# Mutation Workshop: A Nanobody Against a Bacterial DUF503 Domain-Containing Protein

The target is a DUF503 domain-containing protein from Bacteria.

Target sequence: MFIYCLEIHLALPCFSLKEKRGIVKSITGRARNRFNVSCAEVARQDNPRVAVLGFVTISPDKGLARTALERVEDWIYEEWPDVEITGEDISLV

Starting design, a nanobody (VHH) numbered sequentially from its first residue: QVQLVESGGGPVEAGGSLRLSCAASGRTNLIKTMAWFRQAPGKEREFLSVLAWSDGSTSIADSVKGRFTMSRDPAKITVYLQMNGLKPEDTAVYYCAAGRSTDDDDLDNPNEYADWGQGTQVTVSS

Folding the sequences together gives this model.
Amino acid sequence: MFIYCLEIHLALPCFSLKEKRGIVKSITGRARNRFNVSCAEVARQDNPRVAVLGFVTISPDKGLARTALERVEDWIYEEWPDVEITGEDISLV
Amino acid sequence: QVQLVESGGGPVEAGGSLRLSCAASGRTNLIKTMAWFRQAPGKEREFLSVLAWSDGSTSIADSVKGRFTMSRDPAKITVYLQMNGLKPEDTAVYYCAAGRSTDDDDLDNPNEYADWGQGTQVTVSS
């Protein structure tokens, strides 16, 4: 049994926490529908310009778990072009 | 995303040689490994070779050791598979794959690779 976590750091085109919450909810809500992941905003909640999101998945296969999270990152990159990915880390839990 | 395009396949006589190429484009900074696989009709995808992008070191499957060699051109972000002494058993679609992990475990497993080319056909006639 393998559990992997993606921690992804985003720079947002937001001026308010209300705008940020809308983008974060869209990313995390759509991710739960499209991928087999649990996810949330995990840090920097009080800064409208940045978000730190966490995504986890479980698989009996290490490669499938890790590549699923790599596909989540690719999906964010493609679907939110005005959001910049400033850092990412995928690790075994 | 990383895009991979294979080329250099085709018909060849037994005992002949081919050199396959795989050019990477897109978010190539994500690439840590590049690998060659093949799939013969009615068979599962078979690992052939992997190259670590950091130093260009390679590992090759025992089944093709001595006949196949992997290399790269880092300026073109391209890997090659040199295939010598080809046999009818080498007839397959040859695939290039790119991995984003530095973990050396299970690099012969297709599940370790998120990015794949479309494949290039190699046909070896007797």
């Amino acid at each position: 049994m393998f559990i992997y976590c993606l921690e992804i750091h985003l720079a947002l085109p937001c001026f308010s926490l209300k705008e940020k919450r809308g983008i974060v909810k869209s990313i995390t809500g759509r991710a739960r529908n499209r991928f087999n992941v649990s996810c949330a905003e995990v840090a920097r909640q009080d800064n409208p310009r940045v978000a730190v999101l966490g995504f986890v998945t479980i698989s009996p296969d290490k490669g499938l778990a890790r590549t699923a999270l790599e596909r989540v990152e690719d999906w964010i990159y493609e679907e939110w072009p005005d959001v910049e990915i400033t850092g990412e880390d995928i690790s075994l839990v | 995303q990383v895009q991979l395009v294979e080329s250099g396949g085709g018909p060849v006589e037994a005992g002949g040689s081919l050199r396959l190429s795989c050019a990477a484009s897109g978010r190539t900074n994500l690439i840590k490994t590049m690998a060659w696989f093949r799939q013969a009709p009615g068979k599962e995808r078979e690992f052939l070779s992997v190259l670590a992008w950091s130093d260009g070191s390679t590992s090759i499957a025992d089944s093709v050791k001595g006949r196949f060699t992997m290399s790269r051109d880092p300026a073109k972000i391209t890997v090659y598979l040199q295939m010598n002494g080809l046999k009818p058993e080498d007839t397959a679609v040859y695939y290039c794959a790119a991995g984003r992990s530095t973990d050396d475990d299970d690099l012969d497993n297709p599940n370790e690779y998120a990015d794949w080319g479309q494949g290039t056909q190699v046909t070896v006639s007797s």

Every structure and every effect described here is computed by a structural model, not measured; the effects are likely, but nobody has verified them.

## Design 1: D103->N + Y113->F

Problem: Both mutations sit in CDR3 of the starting design. One turns an acid into its neutral amide, and the other removes a tyrosine's hydroxyl. How does the pair compare with the start?

Solution: The double mutant ranks worse, so the starting design remains the incumbent. There, D103 forms a salt bridge with the target's K62, while Y113 only grazes the target's T67 and R71. The model finds no reliable placement for the mutant, so its new contacts cannot be read. Asparagine carries no charge to pair with K62, which may contribute, but the two mutations are not separated.

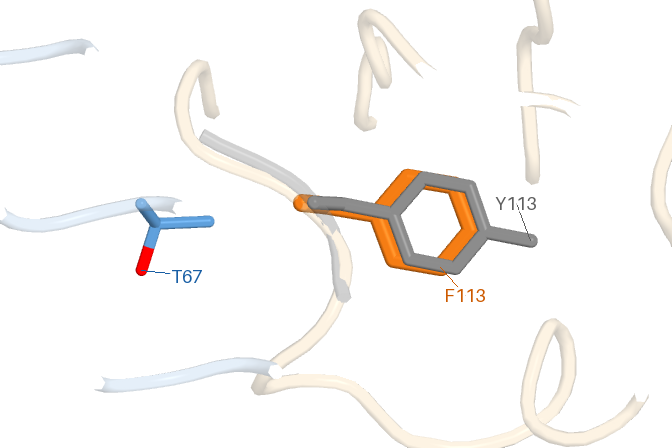
Close-up of Y113->F near the target's T67, with the old side chain in gray, the new one in orange and the target in blue. Here and below, any dashes link polar atoms that lie close in one sampled model; the text counts only contacts that most of the models share.

## Design 2: A114->G

Problem: Position 114, late in CDR3, holds a small alanine. What happens when even its methyl group is removed?

Solution: This single mutation is predicted to strengthen binding, and G114 is carried forward in the new incumbent. A114 rests against the target's T67; G114 instead makes a hydrogen bond from its own backbone to the target's R71. Nearby, the binder's R100 gains a salt bridge with the target's E70. Some changes run the other way: R100 now lies near R71, D115 lies near E70, both like-charged pairs, and N111 loses its contact with G63. The new hydrogen bond and salt bridge probably outweigh these costs.

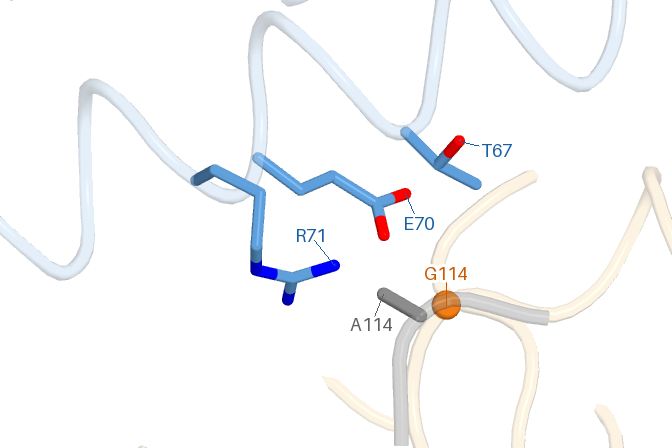
Close-up of A114->G with the target's T67, E70 and R71.

## Design 3: L30->R

Problem: L30 is a greasy CDR1 residue. What does a long, positively charged arginine do in its place?

Solution: The mutation is computed to be highly unfavorable, and the incumbent keeps L30. The leucine makes only marginal contact with the target's E73 and E88, whereas R30 forms a salt bridge with E73, a sensible pairing of opposite charges. Elsewhere, G114 loses its backbone hydrogen bond to the target's R71. That loss may be part of the cost, but the contacts do not account for so large a drop.

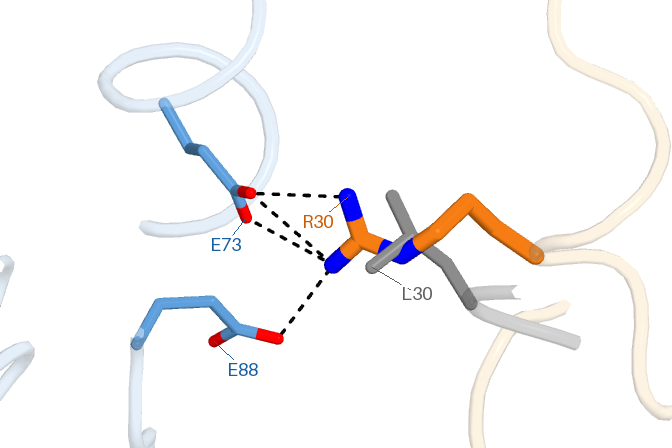
Close-up of L30->R with the target's E73 and E88.

## Design 4: S101->R + E112->Y + G114->Y

Problem: Three CDR3 positions change together, adding one positive charge, removing one negative charge and introducing two bulky aromatic rings. Does the loop accommodate them?

Solution: The triple mutant is predicted to destabilize the complex strongly, and none of it is kept. In the incumbent, S101 touches the target's R66. E112 pairs with R66 and hydrogen-bonds to the backbone of G63, though it also sits near the like-charged D61. G114 supplies its backbone bond to R71. None of the three replacements can be placed with confidence. An arginine at 101 would bring a second positive charge close to R66, a plausible but unproven part of the problem.

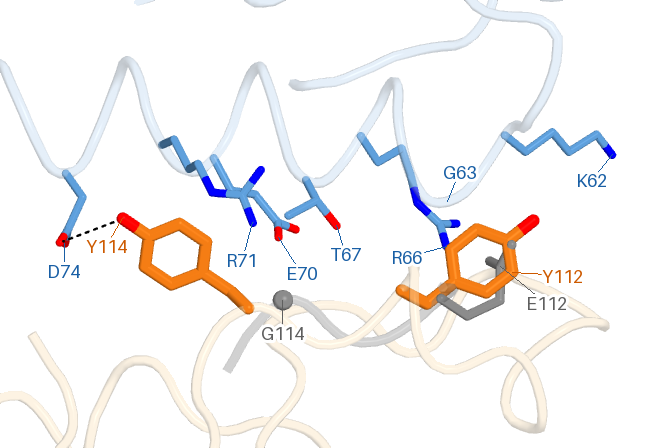
Close-up of E112->Y and G114->Y with target residues including K62, R66, T67 and R71.

## Design 5: L30->R + S101->A + G114->L

Problem: Here the arginine in CDR1 is combined with two CDR3 mutations, a trimmed side chain at 101 and a larger, nonpolar one at 114. What is the combined effect?

Solution: The modelled interaction gets much weaker, and the incumbent stands. Yet R30 forms salt bridges with the target's E73 and D74, and L114 lies against T67, E70 and R71 in place of glycine's backbone bond. A101 has only a light touch on R66. Around them, R100 exchanges its salt bridge with D74 for one with E73, D103 loses K62, D105 pairs with R66, and N109 hydrogen-bonds to D61. Gains and losses look balanced, so the contacts leave the large drop unexplained.

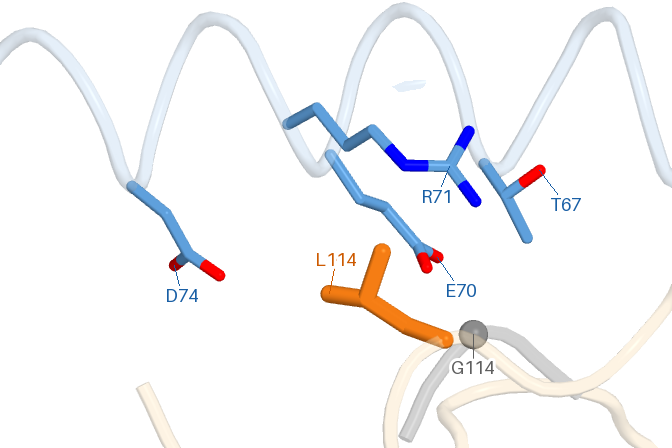
Close-up of G114->L with the target's T67, E70, R71 and D74.

## Design 6: D106->E + E112->M

Problem: In CDR3, one acid becomes a slightly longer acid, and another becomes a flexible, uncharged methionine. How does the exchange balance out?

Solution: The design ranks about level with the incumbent, which therefore stays. D106 has both packing and a salt bridge with the target's K62, and E106 holds no steady contact. At 112, glutamate's bonds to R66 and the backbone of G63 disappear, along with its awkward closeness to D61; M112 lies along K62 instead. N111 also regains contact with G63. A likely reading is that relief from the like charge at D61 offsets the lost polar contacts.

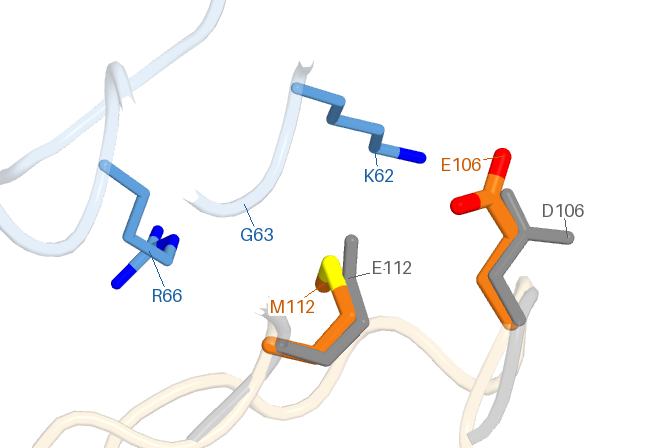
Close-up of D106->E and E112->M with the target's K62, G63 and R66.

## Design 7: N111->F

Problem: N111 is a polar CDR3 residue. What does a large, nonpolar aromatic ring do there?

Solution: On its own, this mutation is predicted to weaken binding severely, so N111 stays. Asparagine hydrogen-bonds to the target's D61 and also rests against D61 and L64. Phenylalanine keeps the packing but loses the hydrogen bond, and the salt bridge between D106 and K62 goes too. Phenylalanine's side chain cannot hydrogen-bond to D61, which probably explains much of the loss.

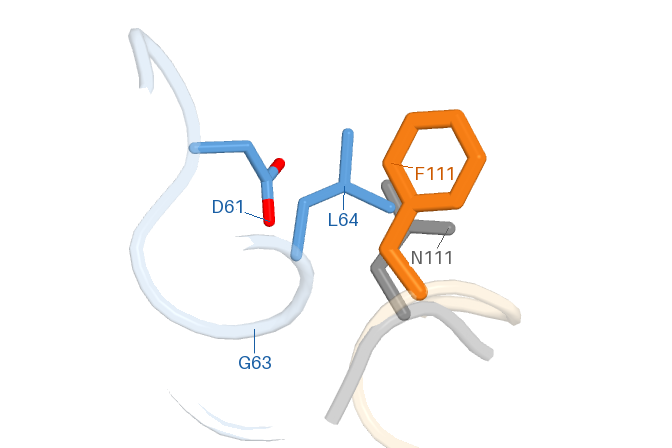
Close-up of N111->F with the target's D61, G63 and L64.

## Design 8: S101->A + E112->M + G114->L

Problem: Three CDR3 mutations make this stretch of the loop less polar. How does the target receive it?

Solution: The combination ranks better and becomes the incumbent, carrying A101, M112 and L114 forward. A101 still sits against the target's R66. M112 gives up glutamate's polar bonds, and its closeness to D61, to cover K62 and G63. L114 replaces a backbone bond to R71 with packing on T67, E70 and R71. N109 gains a hydrogen bond to D61, and R100 gains one from its backbone to R66, though R100 loses its salt bridge with E70 and D106 loses K62. Broader nonpolar contact may drive the gain, but no single mutation can claim it.

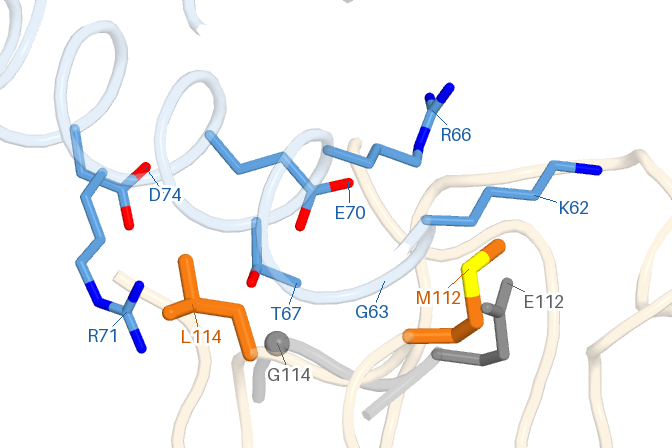
Close-up of E112->M and G114->L with target residues including K62, G63, T67, E70 and R71.

## Design 9: R27->H + Y113->L

Problem: In CDR1, an arginine gives way to a shorter histidine, while in CDR3 a tyrosine gives way to leucine. Is either residue replaceable?

Solution: Together they are computed to be very unfavorable, and both original residues remain. R27 forms salt bridges with the target's E73 and D74 and lies against Y77; Y113 has only slight contact with T67. The mutant has no dependable modelled placement. Histidine is mostly uncharged at neutral pH, so weaker pairing with the two acids is a reasonable suspicion, though the design does not isolate it.

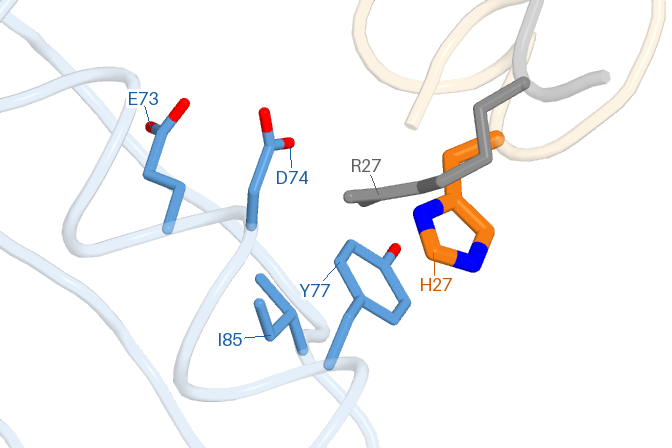
Close-up of R27->H with the target's E73, D74, Y77 and I85.

## Design 10: A101->E + M112->E

Problem: Two nonpolar CDR3 side chains become glutamates, and at 112 this restores the starting residue. What do two added negative charges do?

Solution: The pair ranks far worse, and A101 and M112 stay. E101 still touches the target's R66, and E112 recovers its salt bridge with R66 and its bond to the backbone of G63. It also returns to the neighborhood of the like-charged D61. Three hydrogen bonds vanish: R100's backbone to R66, N109 to D61, and N111's backbone to T67. Repulsion near D61 may help to disturb this region.

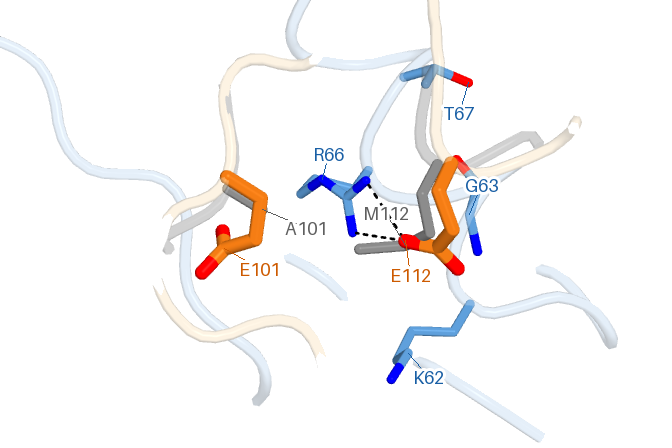
Close-up of A101->E and M112->E with the target's K62, G63, R66 and T67.

## Design 11: L30->W + Y113->I

Problem: CDR1 receives a large aromatic residue, and CDR3 exchanges an aromatic one for a branched aliphatic. Does the interface accept this redistribution of bulk?

Solution: It is predicted to destabilize the complex by a wide margin, and the incumbent is unchanged. L30 lightly touches the target's E73 and D74, and Y113 lightly touches T67, so little direct contact is at stake. The model gives no trustworthy placement for either new side chain. Tryptophan brings no charge to the two acids, but that alone hardly explains the size of the loss.

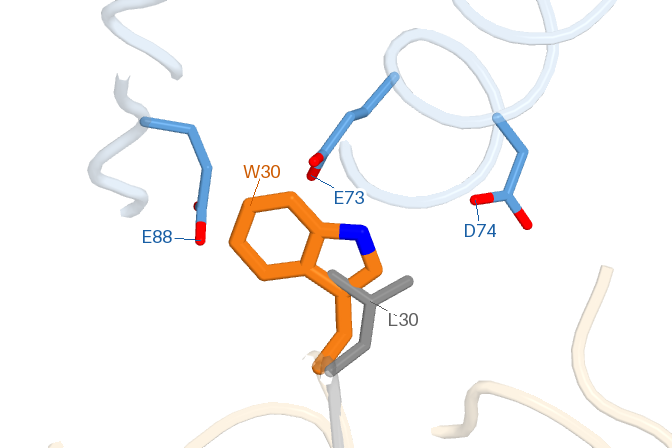
Close-up of L30->W, laid onto the earlier design's pose, with the target's E73, D74 and E88.

## Design 12: A101->L + N111->I + L114->Q

Problem: In CDR3, two positions become larger and nonpolar while a third switches from nonpolar to polar. What does this rearrangement do?

Solution: The modelled interaction gets far weaker, and all three mutations are dropped. A101 lies against the target's R66. N111 hydrogen-bonds to D61, touches D61, G63 and L64, and makes a backbone bond to T67. L114 covers T67, E70 and R71. The replacements have no settled placement. Isoleucine cannot supply a side-chain hydrogen bond to D61, a probable contributor among three inseparable changes.

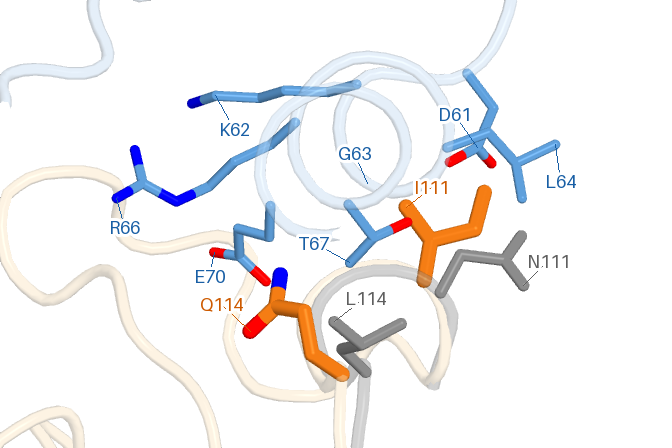
Close-up of N111->I and L114->Q, laid onto the earlier design's pose, with target residues including D61, L64, T67 and E70.

## Design 13: L30->F + D105->N + D106->N

Problem: CDR1 gains an aromatic ring while two neighboring CDR3 acids become neutral amides. How much do those charges matter?

Solution: The triple mutant ranks worse, and the incumbent holds. D105 has a salt bridge with the target's K62, and N105 has no lasting contact. D106 only skims K62 and G63, whereas N106 settles against K62. F30 keeps just a faint contact with E73. Losing the opposite charge that faces K62 is the likeliest cost, although the mutations were not tested apart.

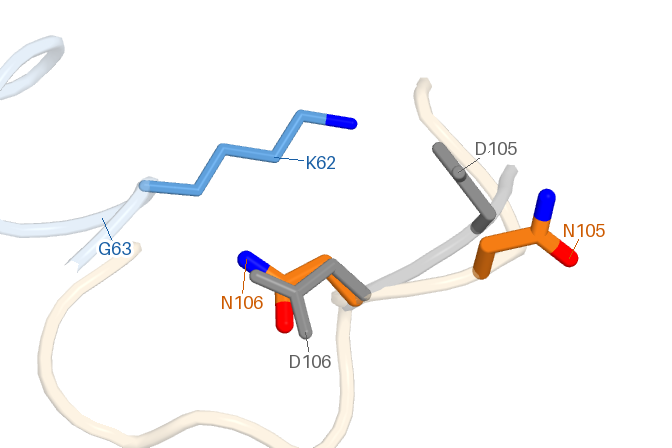
Close-up of D105->N and D106->N with the target's K62 and G63.

## Design 14: R100->A + N109->G

Problem: Two CDR3 side chains are cut back, a long charged one to a methyl group and a polar one to nothing. What does the interface lose?

Solution: The pair is predicted to weaken binding drastically, and both residues stay. R100 forms a salt bridge with the target's D74, lies against E70 and makes a backbone hydrogen bond to R66; N109 hydrogen-bonds to D61. The truncated loop has no reliable modelled placement. Neither alanine nor glycine can replace the lost side-chain interactions, a likely reason for the result, but the shares are unknown.

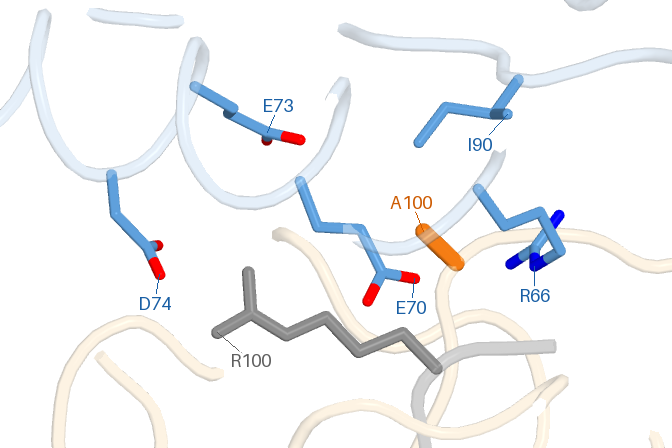
Close-up of R100->A with target residues including R66, E70, E73 and D74.

## Design 15: R100->Q

Problem: Glutamine is polar and fairly long but uncharged. Can it stand in for R100 in CDR3?

Solution: This lone mutation is computed to be severely unfavorable, so R100 remains. The incumbent's arginine pairs with the target's D74, rests on E70 and bonds through its backbone to R66, while Q100 cannot be confidently placed. Because nothing else changes, the loss belongs to this position. The missing positive charge is the natural suspect beside acidic residues.

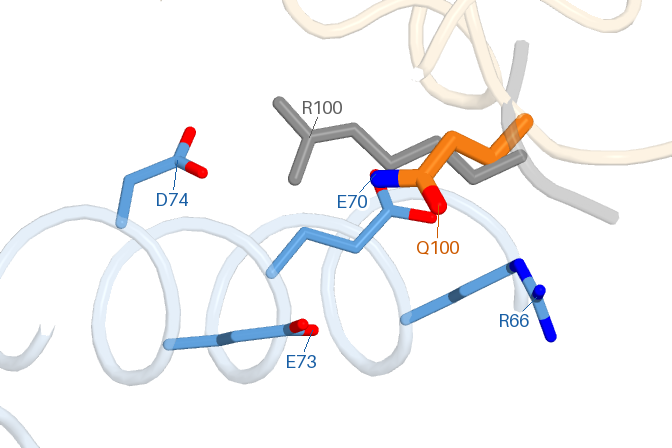
Close-up of R100->Q with the target's R66, E70, E73 and D74.

## Design 16: L114->A

Problem: This mutation returns position 114 in CDR3 to the starting alanine. Does the size of the side chain matter here?

Solution: The alanine version ranks worse, and L114 stays. Leucine covers the target's T67, E70 and R71, but alanine reaches only T67. As the sole change, it suggests that leucine's extra nonpolar surface is useful in this setting.

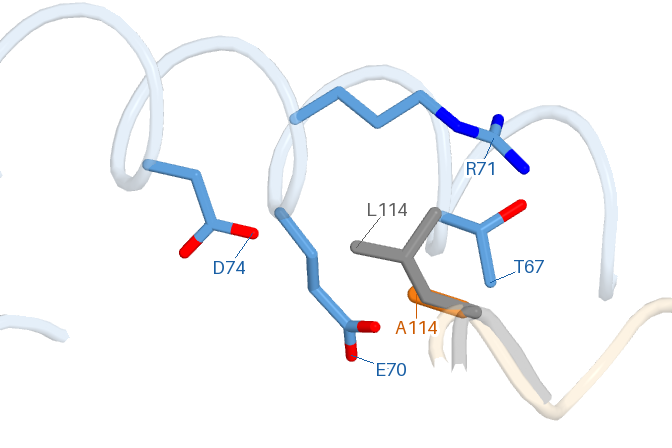
Close-up of L114->A with the target's T67, E70, R71 and D74.

## Design 17: R100->N + D103->E + L114->F

Problem: Three CDR3 positions change: an arginine becomes a short amide, an aspartate lengthens, and a leucine becomes aromatic. What is the net effect?

Solution: The trio is predicted to destabilize the complex greatly, and the incumbent survives intact. R100 provides the salt bridge with the target's D74, and L114 covers T67, E70 and R71; D103 has no steady contact to lose. The new side chains lack a credible placement. Asparagine, like glutamine, has no positive charge, so position 100 is a likely source of trouble, though not a proven one here.

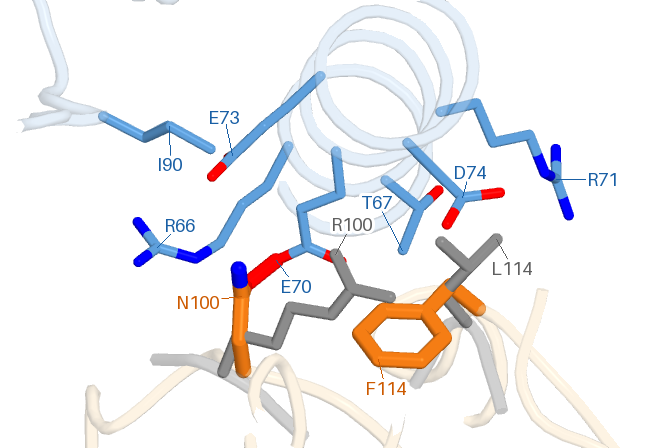
Close-up of R100->N and L114->F with target residues including T67, E70, R71 and D74.

## Design 18: D106->V + N111->Y + Y113->F

Problem: In CDR3, an acid becomes a small nonpolar residue, an asparagine becomes tyrosine, and a tyrosine loses its hydroxyl. How does the loop respond?

Solution: The design ranks far worse, and none of the mutations is kept. V106 rests against the target's K62, which D106 only brushes. Y111 preserves the packing on D61, G63 and L64 and the backbone bond to T67, but not the side-chain hydrogen bond to D61. F113 touches T67 as lightly as Y113 does. The lost bond to D61 is the clearest deficit and may explain part of the result.

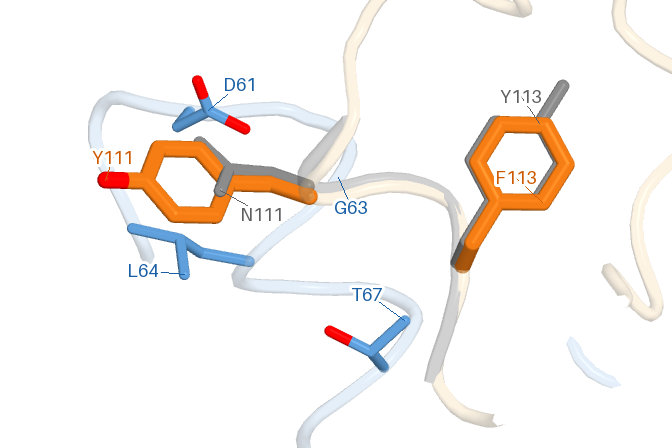
Close-up of N111->Y and Y113->F with the target's D61, G63, L64 and T67.

## Design 19: L30->R + D106->E

Problem: Arginine returns to CDR1, now with A101, M112 and L114 in the background, and D106 in CDR3 becomes a longer acid. What does this pairing do?

Solution: The double mutant is predicted to strengthen binding, so R30 and E106 join the incumbent. L30 has little contact with the target's E73 and D74, whereas R30 forms salt bridges with both. E106 lies against K62 more firmly than D106, and R100 gains salt bridges with E70 and E73. Added opposite-charge pairing probably helps. Whether the changed background or E106 makes arginine acceptable at 30 remains open.

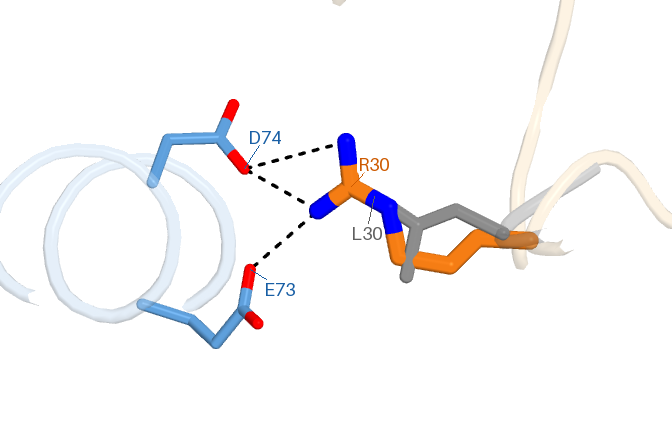
Close-up of L30->R with the target's E73 and D74.

## The Final Design

The last incumbent is the overall best and ranks far better than the start. It carries L30->R + S101->A + D106->E + E112->M + A114->L.

Final design: QVQLVESGGGPVEAGGSLRLSCAASGRTNRIKTMAWFRQAPGKEREFLSVLAWSDGSTSIADSVKGRFTMSRDPAKITVYLQMNGLKPEDTAVYYCAAGRATDDDELDNPNMYLDWGQGTQVTVSS

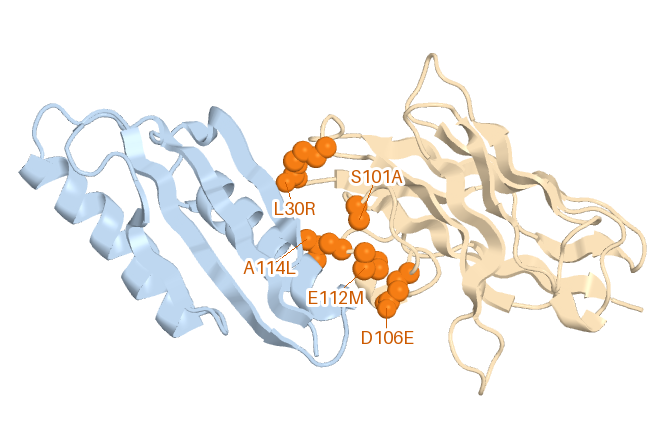
The whole final complex, with the target in pale blue, the binder in pale orange and the side chains that differ from the start as orange spheres.

## What This Target Wants from a Binder

The predictions favor positive charge facing the target's acidic patch of E70, E73 and D74. R100 is the clearest case: glutamine alone costs a great deal, and the combinations with alanine or asparagine fare just as badly. R27 also appears valuable, though histidine was tested only alongside another mutation. R30 suits the patch in the final background, yet the same arginine fails in two earlier ones, so its benefit depends on context.

At 111, the predictions favor asparagine, whose side chain hydrogen-bonds to the target's D61. Phenylalanine alone is strongly unfavorable, and isoleucine and tyrosine appear only in poor combinations. Packing alone does not seem to be enough.

At 114, leucine outranks alanine in the later background, covering E70 and R71 as well as T67. Glycine outranks alanine in the earlier one, so size is not the whole story. Small, neutral alanine at 101 and nonpolar methionine at 112 belong to the best design, but their separate effects are unresolved.

Near the target's K62, the predictions favor keeping some acidic side chains, with the exact position apparently flexible. What they advise against is neutralizing R100, giving up asparagine at 111, or placing negative charge close to D61, the last being a more tentative lesson.